Q: A phenylalanine on a strand, with charged loops nearby, marks this site on the bacterial protein TolB. The target sequence is: MIDTSPRWNPKTGKQLAFISDRTGSPQVYIMDDDGTNVQRVLNEGGQADSPAWSPDGQFIAYTWRPAGASSSDVYIMDIATKQILQLTRGNGSNEAPAWAPDSRHITFQSNRTGRWEVWIMNIDGSSEIQVSKGGGRSPSWSK

The starting nanobody, numbered sequentially rather than by an antibody scheme, is: DVQLQASGGGSVQAGGSLRLSCVASQNIDSMIVLGWYRQVPGSQRERVALILDDGIVYAGSVEGRFTISRDNAKNSIYLQMNNLKPEDSAVYYCRAVDDNDYWGQGTQVTVSS

Computed backbone of the complex, before any changes:
Amino acid sequence: MIDTSPRWNPKTGKQLAFISDRTGSPQVYIMDDDGTNVQRVLNEGGQADSPAWSPDGQFIAYTWRPAGASSSDVYIMDIATKQILQLTRGNGSNEAPAWAPDSRHITFQSNRTGRWEVWIMNIDGSSEIQVSKGGGRSPSWSK
Amino acid sequence: DVQLQASGGGSVQAGGSLRLSCVASQNIDSMIVLGWYRQVPGSQRERVALILDDGIVYAGSVEGRFTISRDNAKNSIYLQMNNLKPEDSAVYYCRAVDDNDYWGQGTQVTVSS
């Protein structure tokens, strides 16, 4: 059975992600399906949300707003190494990542132009390109 | 330190129902995971049902037949098990997670054909 829920690692089906605000702000957690290895994705303060598994199961993307910050950026964590890479760096707020089916491109929402638009970038954060026009949001990229 | 006491298991004919209960020694309001798992001797423990802050998750084999619930006033987690099948026979363990991971000692469910 193909698991189409964004909660489950789509490659393995053996890890789940969920959001909890038990610590006073939203945080992203990962747990193995057999109930082992509950962990926070990010061990720093602030707010983390909008988790999205890459289709190849190698990464989880998320939005993080550091404690005291007024804006958010898009991050990914490598599941195998636990290394975190910041993909966007300021220029407004950058949020709500979603993966292209190739696991090589990420869409995100950004208000850097003065209003929310949909953008796309490579998984290393390079080649940011605005893909929505006319100043409206494009929900077609939110999958 | 939280203690979990599972109960409500027993023997039942296929098609029957059981309700499992798990009582915590203290408040469960702030737990990030509450759940039930089951294990057959010689096999890995498997997830049956979880309550997470952002939703409830069931194993595919029990969806539509089992219902997990909580009663915070009674510090309790429940598993209503309907239309039981012989393959549901196992020891059922409740679980709660905060900064620590707590497991009940289990209650046996035996379903005869």

How should I read the comparisons?

A: Every structure and every shift in binding here is a computed prediction, with no measurement behind it. Each variant is made from and compared with the baseline, the best design so far.

Q: Take I32S/V33W/D54Y. In CDR1, I32 lies against TolB S20, R22 and Y29, and V33 against TolB F18 and M31. In CDR2, D54 forms a salt bridge with TolB R7, touches F18 and I19, and hydrogen-bonds to the I19 backbone.

A: Predicted binding is greatly reduced, and no reliable pose emerges. Lost packing or crowding could be responsible, but the changes cannot be separated.

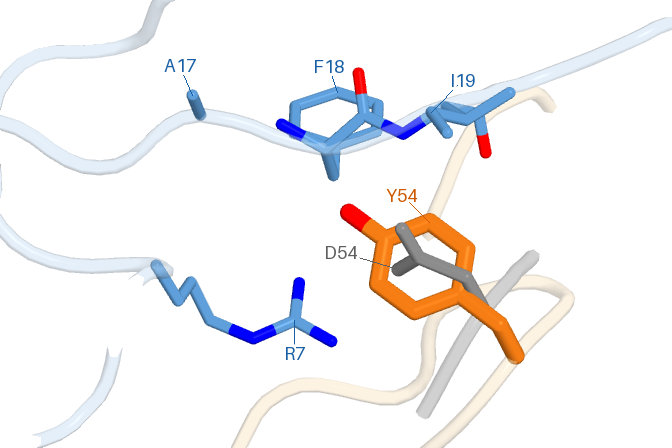
D54Y is overlaid on the baseline pose near TolB R7, F18 and I19, with the old side chain gray, the new one orange and target residues blue. Each close-up shows one of several predicted models, with close polar atoms joined by dashes; a bond that most other predictions lack is treated as absent in the text.

Q: What about S30A/D54Y/D99E? Besides D54, this alters two partners of TolB R22: S30, through its backbone, and D99 in CDR3, through a salt bridge.

A: This is expected to enhance affinity and becomes the baseline. Y54 rests against TolB T4 and I19 and hydrogen-bonds to D21. A30 only grazes TolB R22, I32 leaves it, and E99 has no steady partner, so the tyrosine contacts may offset those losses.

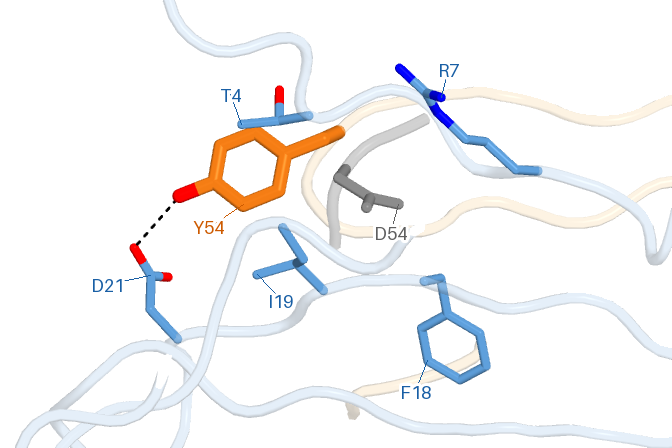
D54Y is shown among TolB T4, R7, I19 and D21.

Q: And D29N/Y54Q, which replaces that tyrosine and a CDR1 residue whose backbone bonds to TolB R22?

A: Predicted binding is sharply reduced, with the nanobody's placement uncertain. Losing the ring, the charge or both may matter.

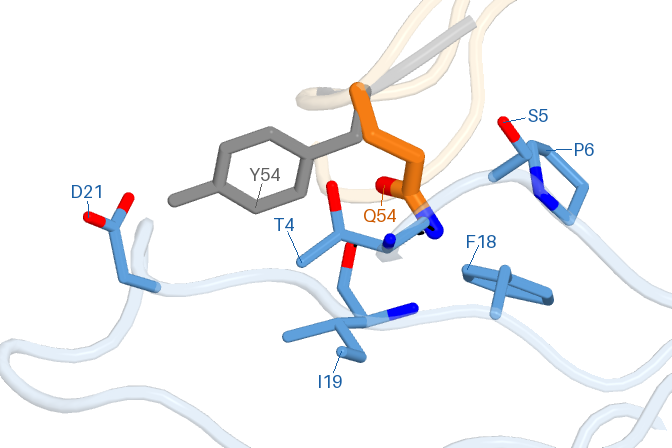
Y54Q appears beside TolB T4, I19 and D21.

Q: What does Y54D do alone, removing the ring from TolB T4, I19 and D21?

A: It is expected to reduce affinity. D54 regains the salt bridge to TolB R7, but the nanobody's L52 and V57 leave TolB P6. In this background, the arrangement around tyrosine seems to fit better, and Y54 stays.

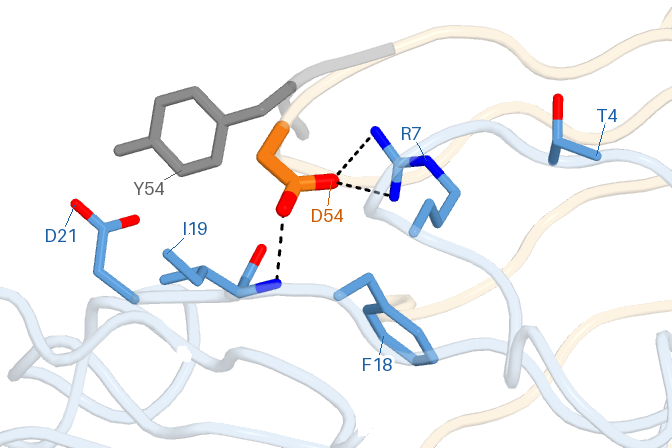
Y54D is drawn with TolB T4, R7, I19 and D21.

Q: A30 only brushes TolB R22. How does A30D fare?

A: Predicted binding is essentially unchanged, so A30 stays. D30 also just brushes the arginine, suggesting that an opposite charge adds little without a close pairing.

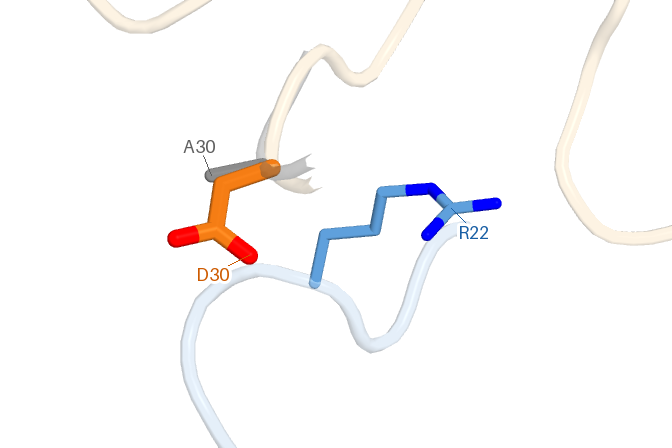
A30D sits near TolB R22.

Q: And A30D/V97A, where V97 in CDR3 makes marginal contact with TolB V38?

A: A large reduction in affinity is expected, and the pose is unresolved. Since A30D alone is neutral, V97A or the combination seems responsible, though such faint contacts do not explain it.

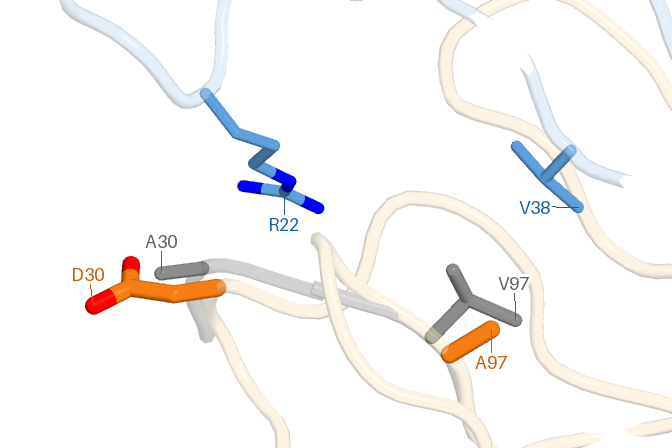
A30D and V97A are shown with TolB R22 and V38.

Q: R95 in CDR3 lies against TolB G35 and hydrogen-bonds to its backbone. What follows from R95L?

A: Predicted binding is improved, and L95 joins the baseline. The leucine hardly reaches TolB G35, but framework Y37 gains hydrogen bonds to the TolB backbone at D33 and G35, and I32 again meets TolB R22. Removing the long arginine may let the framework settle against the target loop.

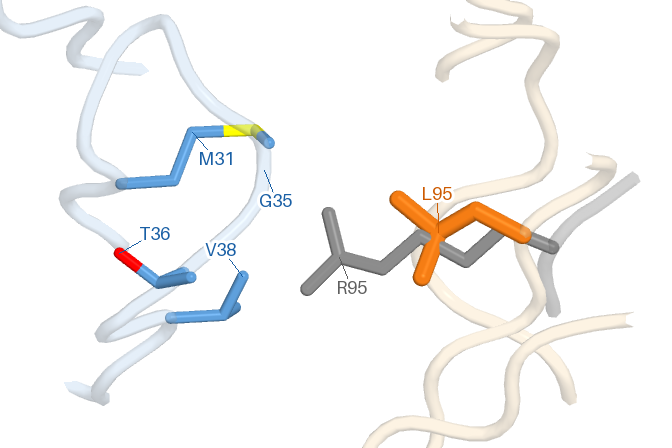
R95L appears with TolB M31, G35, T36 and V38.

Q: Consider A30D/M31W/Y54D. The nanobody's A30 skims TolB R22, its M31 bonds to that arginine through the backbone, and Y54 contacts TolB T4, I19 and D21.

A: Here predicted binding is reduced. D30 and W31 keep the old contacts, while D54 pairs with TolB R7 and packing against TolB P6 is lost. The resemblance to Y54D alone suggests a shared cause.

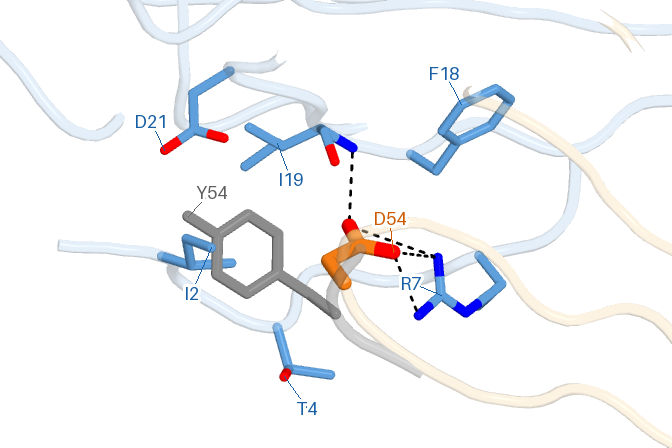
Y54D is pictured among TolB T4, R7, I19 and D21.

Q: What of D53L/V57L/V97M? In CDR2, D53 hydrogen-bonds to TolB S20 and the D21 backbone and forms a salt bridge with R22. V57 touches TolB P6 and W8, and V97 now rests on TolB V38.

A: The set is expected to reduce affinity greatly and yields no dependable pose. Leucine cannot replace the polar bonds of D53, a plausible cause, although the other changes may contribute.

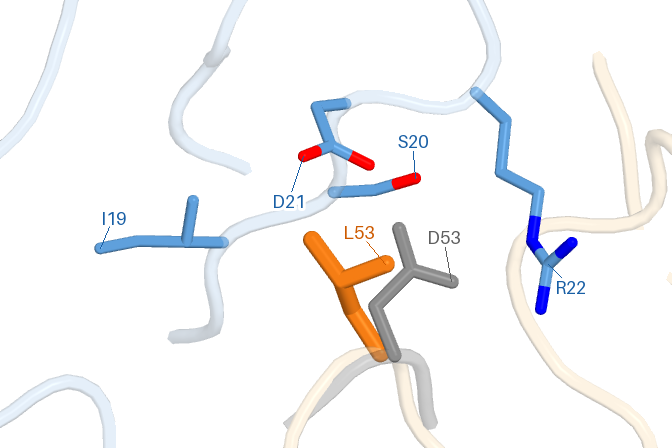
D53L is laid onto the baseline pose beside TolB S20, D21 and R22.

Q: How about M31W/Y54D, altering the backbone partner of TolB R22 and the ring beside TolB I19 while keeping A30?

A: Predicted binding is reduced. W31 keeps the backbone bond and D54 pairs with TolB R7, but the TolB P6 contacts go, as does the bond from D53 to the TolB D21 backbone. The loss evidently does not require A30D.

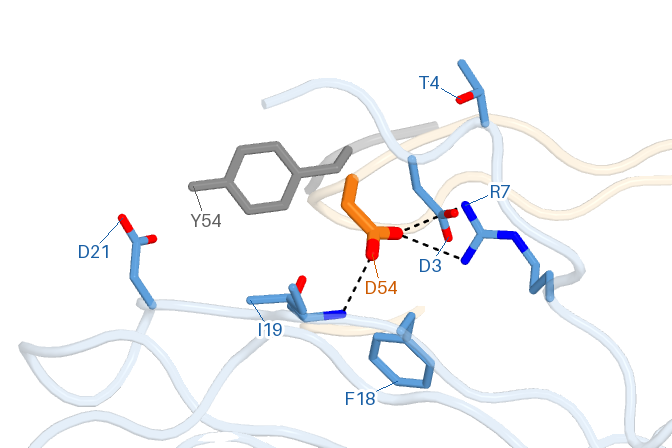
Y54D is seen with TolB R7, F18, I19 and D21.

Q: L52R/D53L/Y54L spans adjacent CDR2 residues. L52 lies on TolB P6 and F18, D53 holds TolB S20 and R22, and Y54 bonds to TolB D21. What happens?

A: Predicted binding is severely reduced, without a trustworthy pose. Putting charge beside a nonpolar patch while removing polar bonds probably mismatches this surface.

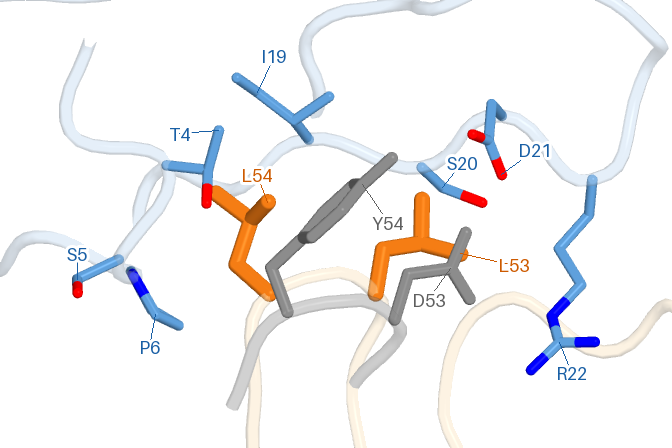
Y54L and D53L are superimposed on the baseline pose near TolB I19, S20, D21 and R22.

Q: And L50R/Y54M? L50 in CDR2 touches TolB M31, while Y54 sits against TolB T4, I19 and D21.

A: The pair is expected to reduce affinity steeply, again leaving the pose uncertain. Arginine may suit the target's methionine poorly, and M54 lacks the tyrosine's hydroxyl.

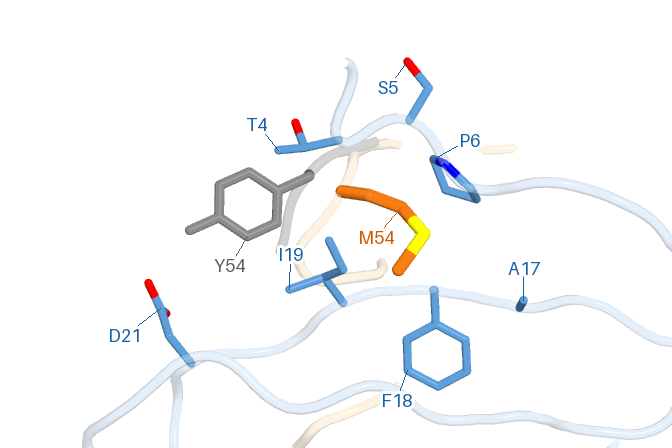
Y54M is overlaid on the baseline pose by TolB T4, I19 and D21.

Q: What about D53N/L95I, where D53 pairs with TolB R22 and L95 grazes TolB G35?

A: Although both changes preserve size, predicted binding is greatly reduced and no clear pose forms. Asparagine cannot make the salt bridge, and isoleucine branches closer to the backbone; either could matter.

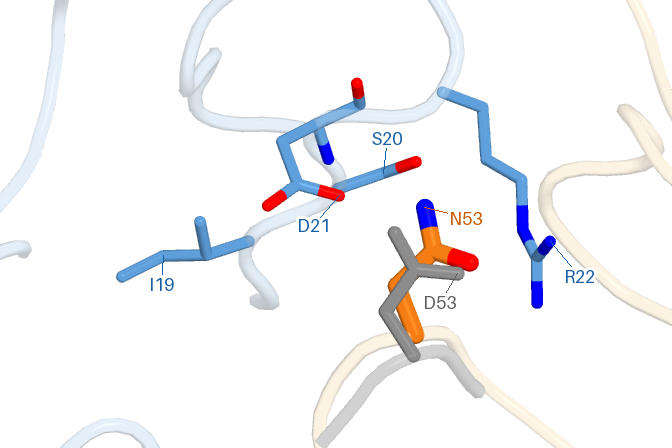
D53N is placed on the baseline pose near TolB S20, D21 and R22.

Q: How does Y54D/V97A compare, replacing the ring at TolB T4, I19 and D21 and the valine against TolB V38?

A: Predicted binding is improved, and both changes enter the baseline. D54 recovers its bonds to TolB R7 and the I19 backbone, while A97 scarcely meets TolB V38. I32 moves from TolB S20 to F18, and L95 settles against TolB G35.

Q: Both changes appear in poorer variants earlier. Why the difference?

A: Context seems to matter. With leucine now at 95, a smaller residue at 97 may allow a fit that suits D54, but neither change is isolated on this baseline.

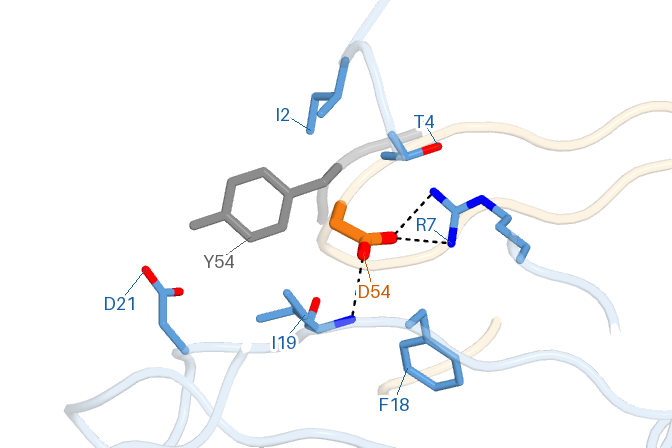
Y54D is displayed with TolB T4, R7, F18 and I19.

Q: Take L50F/L52Y/D53I. L50 contacts TolB M31, L52 contacts TolB F18, and D53 bonds to TolB S20 and R22.

A: This is expected to reduce affinity substantially, and the pose shifts. F50 reaches TolB M31, D34 and G35, Y52 meets TolB P6 and M31, and I53 lies on TolB F18 and S20. That packing apparently cannot repay losing the D53 salt bridge and disturbing the hydrogen bonds of Y37.

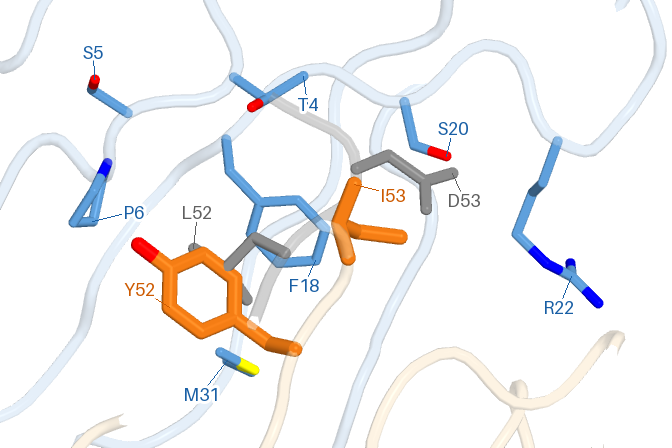
D53I and L52Y appear among TolB P6, F18, S20, R22 and M31.

Q: And A30Y/L52W/D98I? L52 rests on TolB F18, while A30 and CDR3's D98 only skim TolB R22 and V38, respectively.

A: Predicted binding is heavily reduced, with no convincing placement. Added bulk may interfere, but no single change can be blamed.

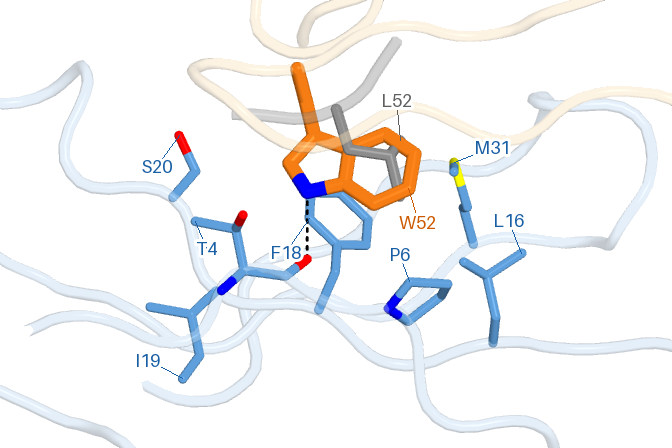
L52W is shown beside TolB P6, F18 and M31.

Q: D54 engages TolB R7, F18 and I19. What does D54S do?

A: On its own, it is expected to reduce affinity greatly. S54 touches TolB I19 and bonds to the T4 backbone, but both it and V57 lose TolB R7. A short, neutral side chain seems to offer neither aspartate's charge pairing nor tyrosine's broad surface.

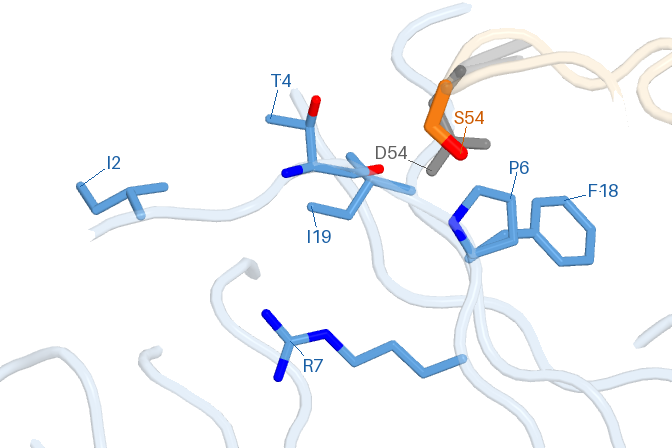
D54S is drawn with TolB T4, R7 and I19.

Q: And L52W alone, at the leucine against TolB F18?

A: Predicted binding is reduced. W52 keeps TolB F18, adds P6 and bonds to the I19 backbone, yet D54 loses its salt bridge to TolB R7. The larger ring probably gains contacts at its neighbors' expense.

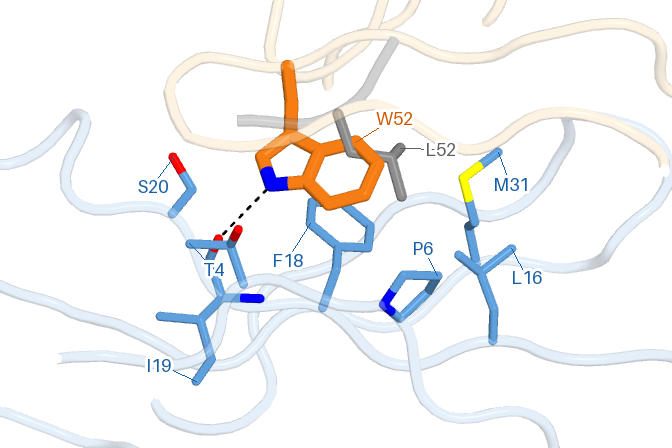
L52W is pictured with TolB P6, F18 and I19.

Q: Which design comes out best overall?

A: The one carrying S30A/R95L/V97A/D99E, with position 54 back to aspartate. Its predicted binding is greatly improved over the start, and its interface is modelled with confidence. The sequence is: DVQLQASGGGSVQAGGSLRLSCVASQNIDAMIVLGWYRQVPGSQRERVALILDDGIVYAGSVEGRFTISRDNAKNSIYLQMNNLKPEDSAVYYCLAADENDYWGQGTQVTVSS

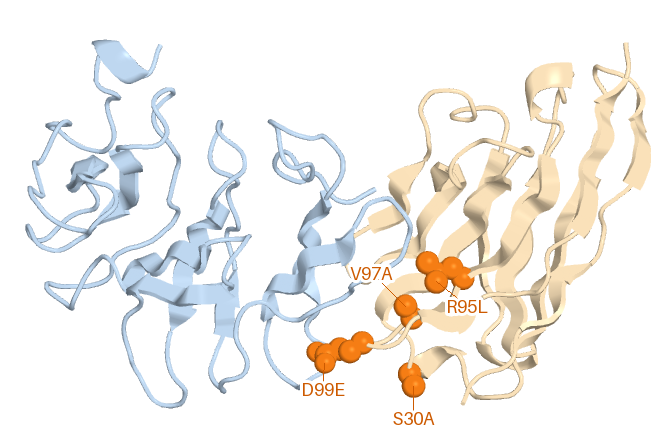
The whole complex shows TolB in pale blue and the nanobody in pale orange, with side chains that differ from the start as orange spheres.

Q: What does this target want from a binder?

A: The predictions favor medium-sized nonpolar side chains, I32, V33, L50 and L52, over the patch formed by TolB F18, Y29 and M31. Beside them, they favor aspartates: D53 for TolB S20 and R22, and D54 for TolB R7 and the I19 backbone, although tyrosine at 54 does better in some backgrounds. Framework Y37 and R47 hold the TolB loop from D33 to G35 through hydrogen bonds and a salt bridge, with W103 and L95 against TolB G35. Leucine is preferred to arginine at 95, and alanine at 97 is favored in the company of L95 and D54.

The predictions disfavor serine at 54 and tryptophan at 52. Variants that replace D53 or put arginine at 50 or 52 also fare poorly, though each carries other changes too.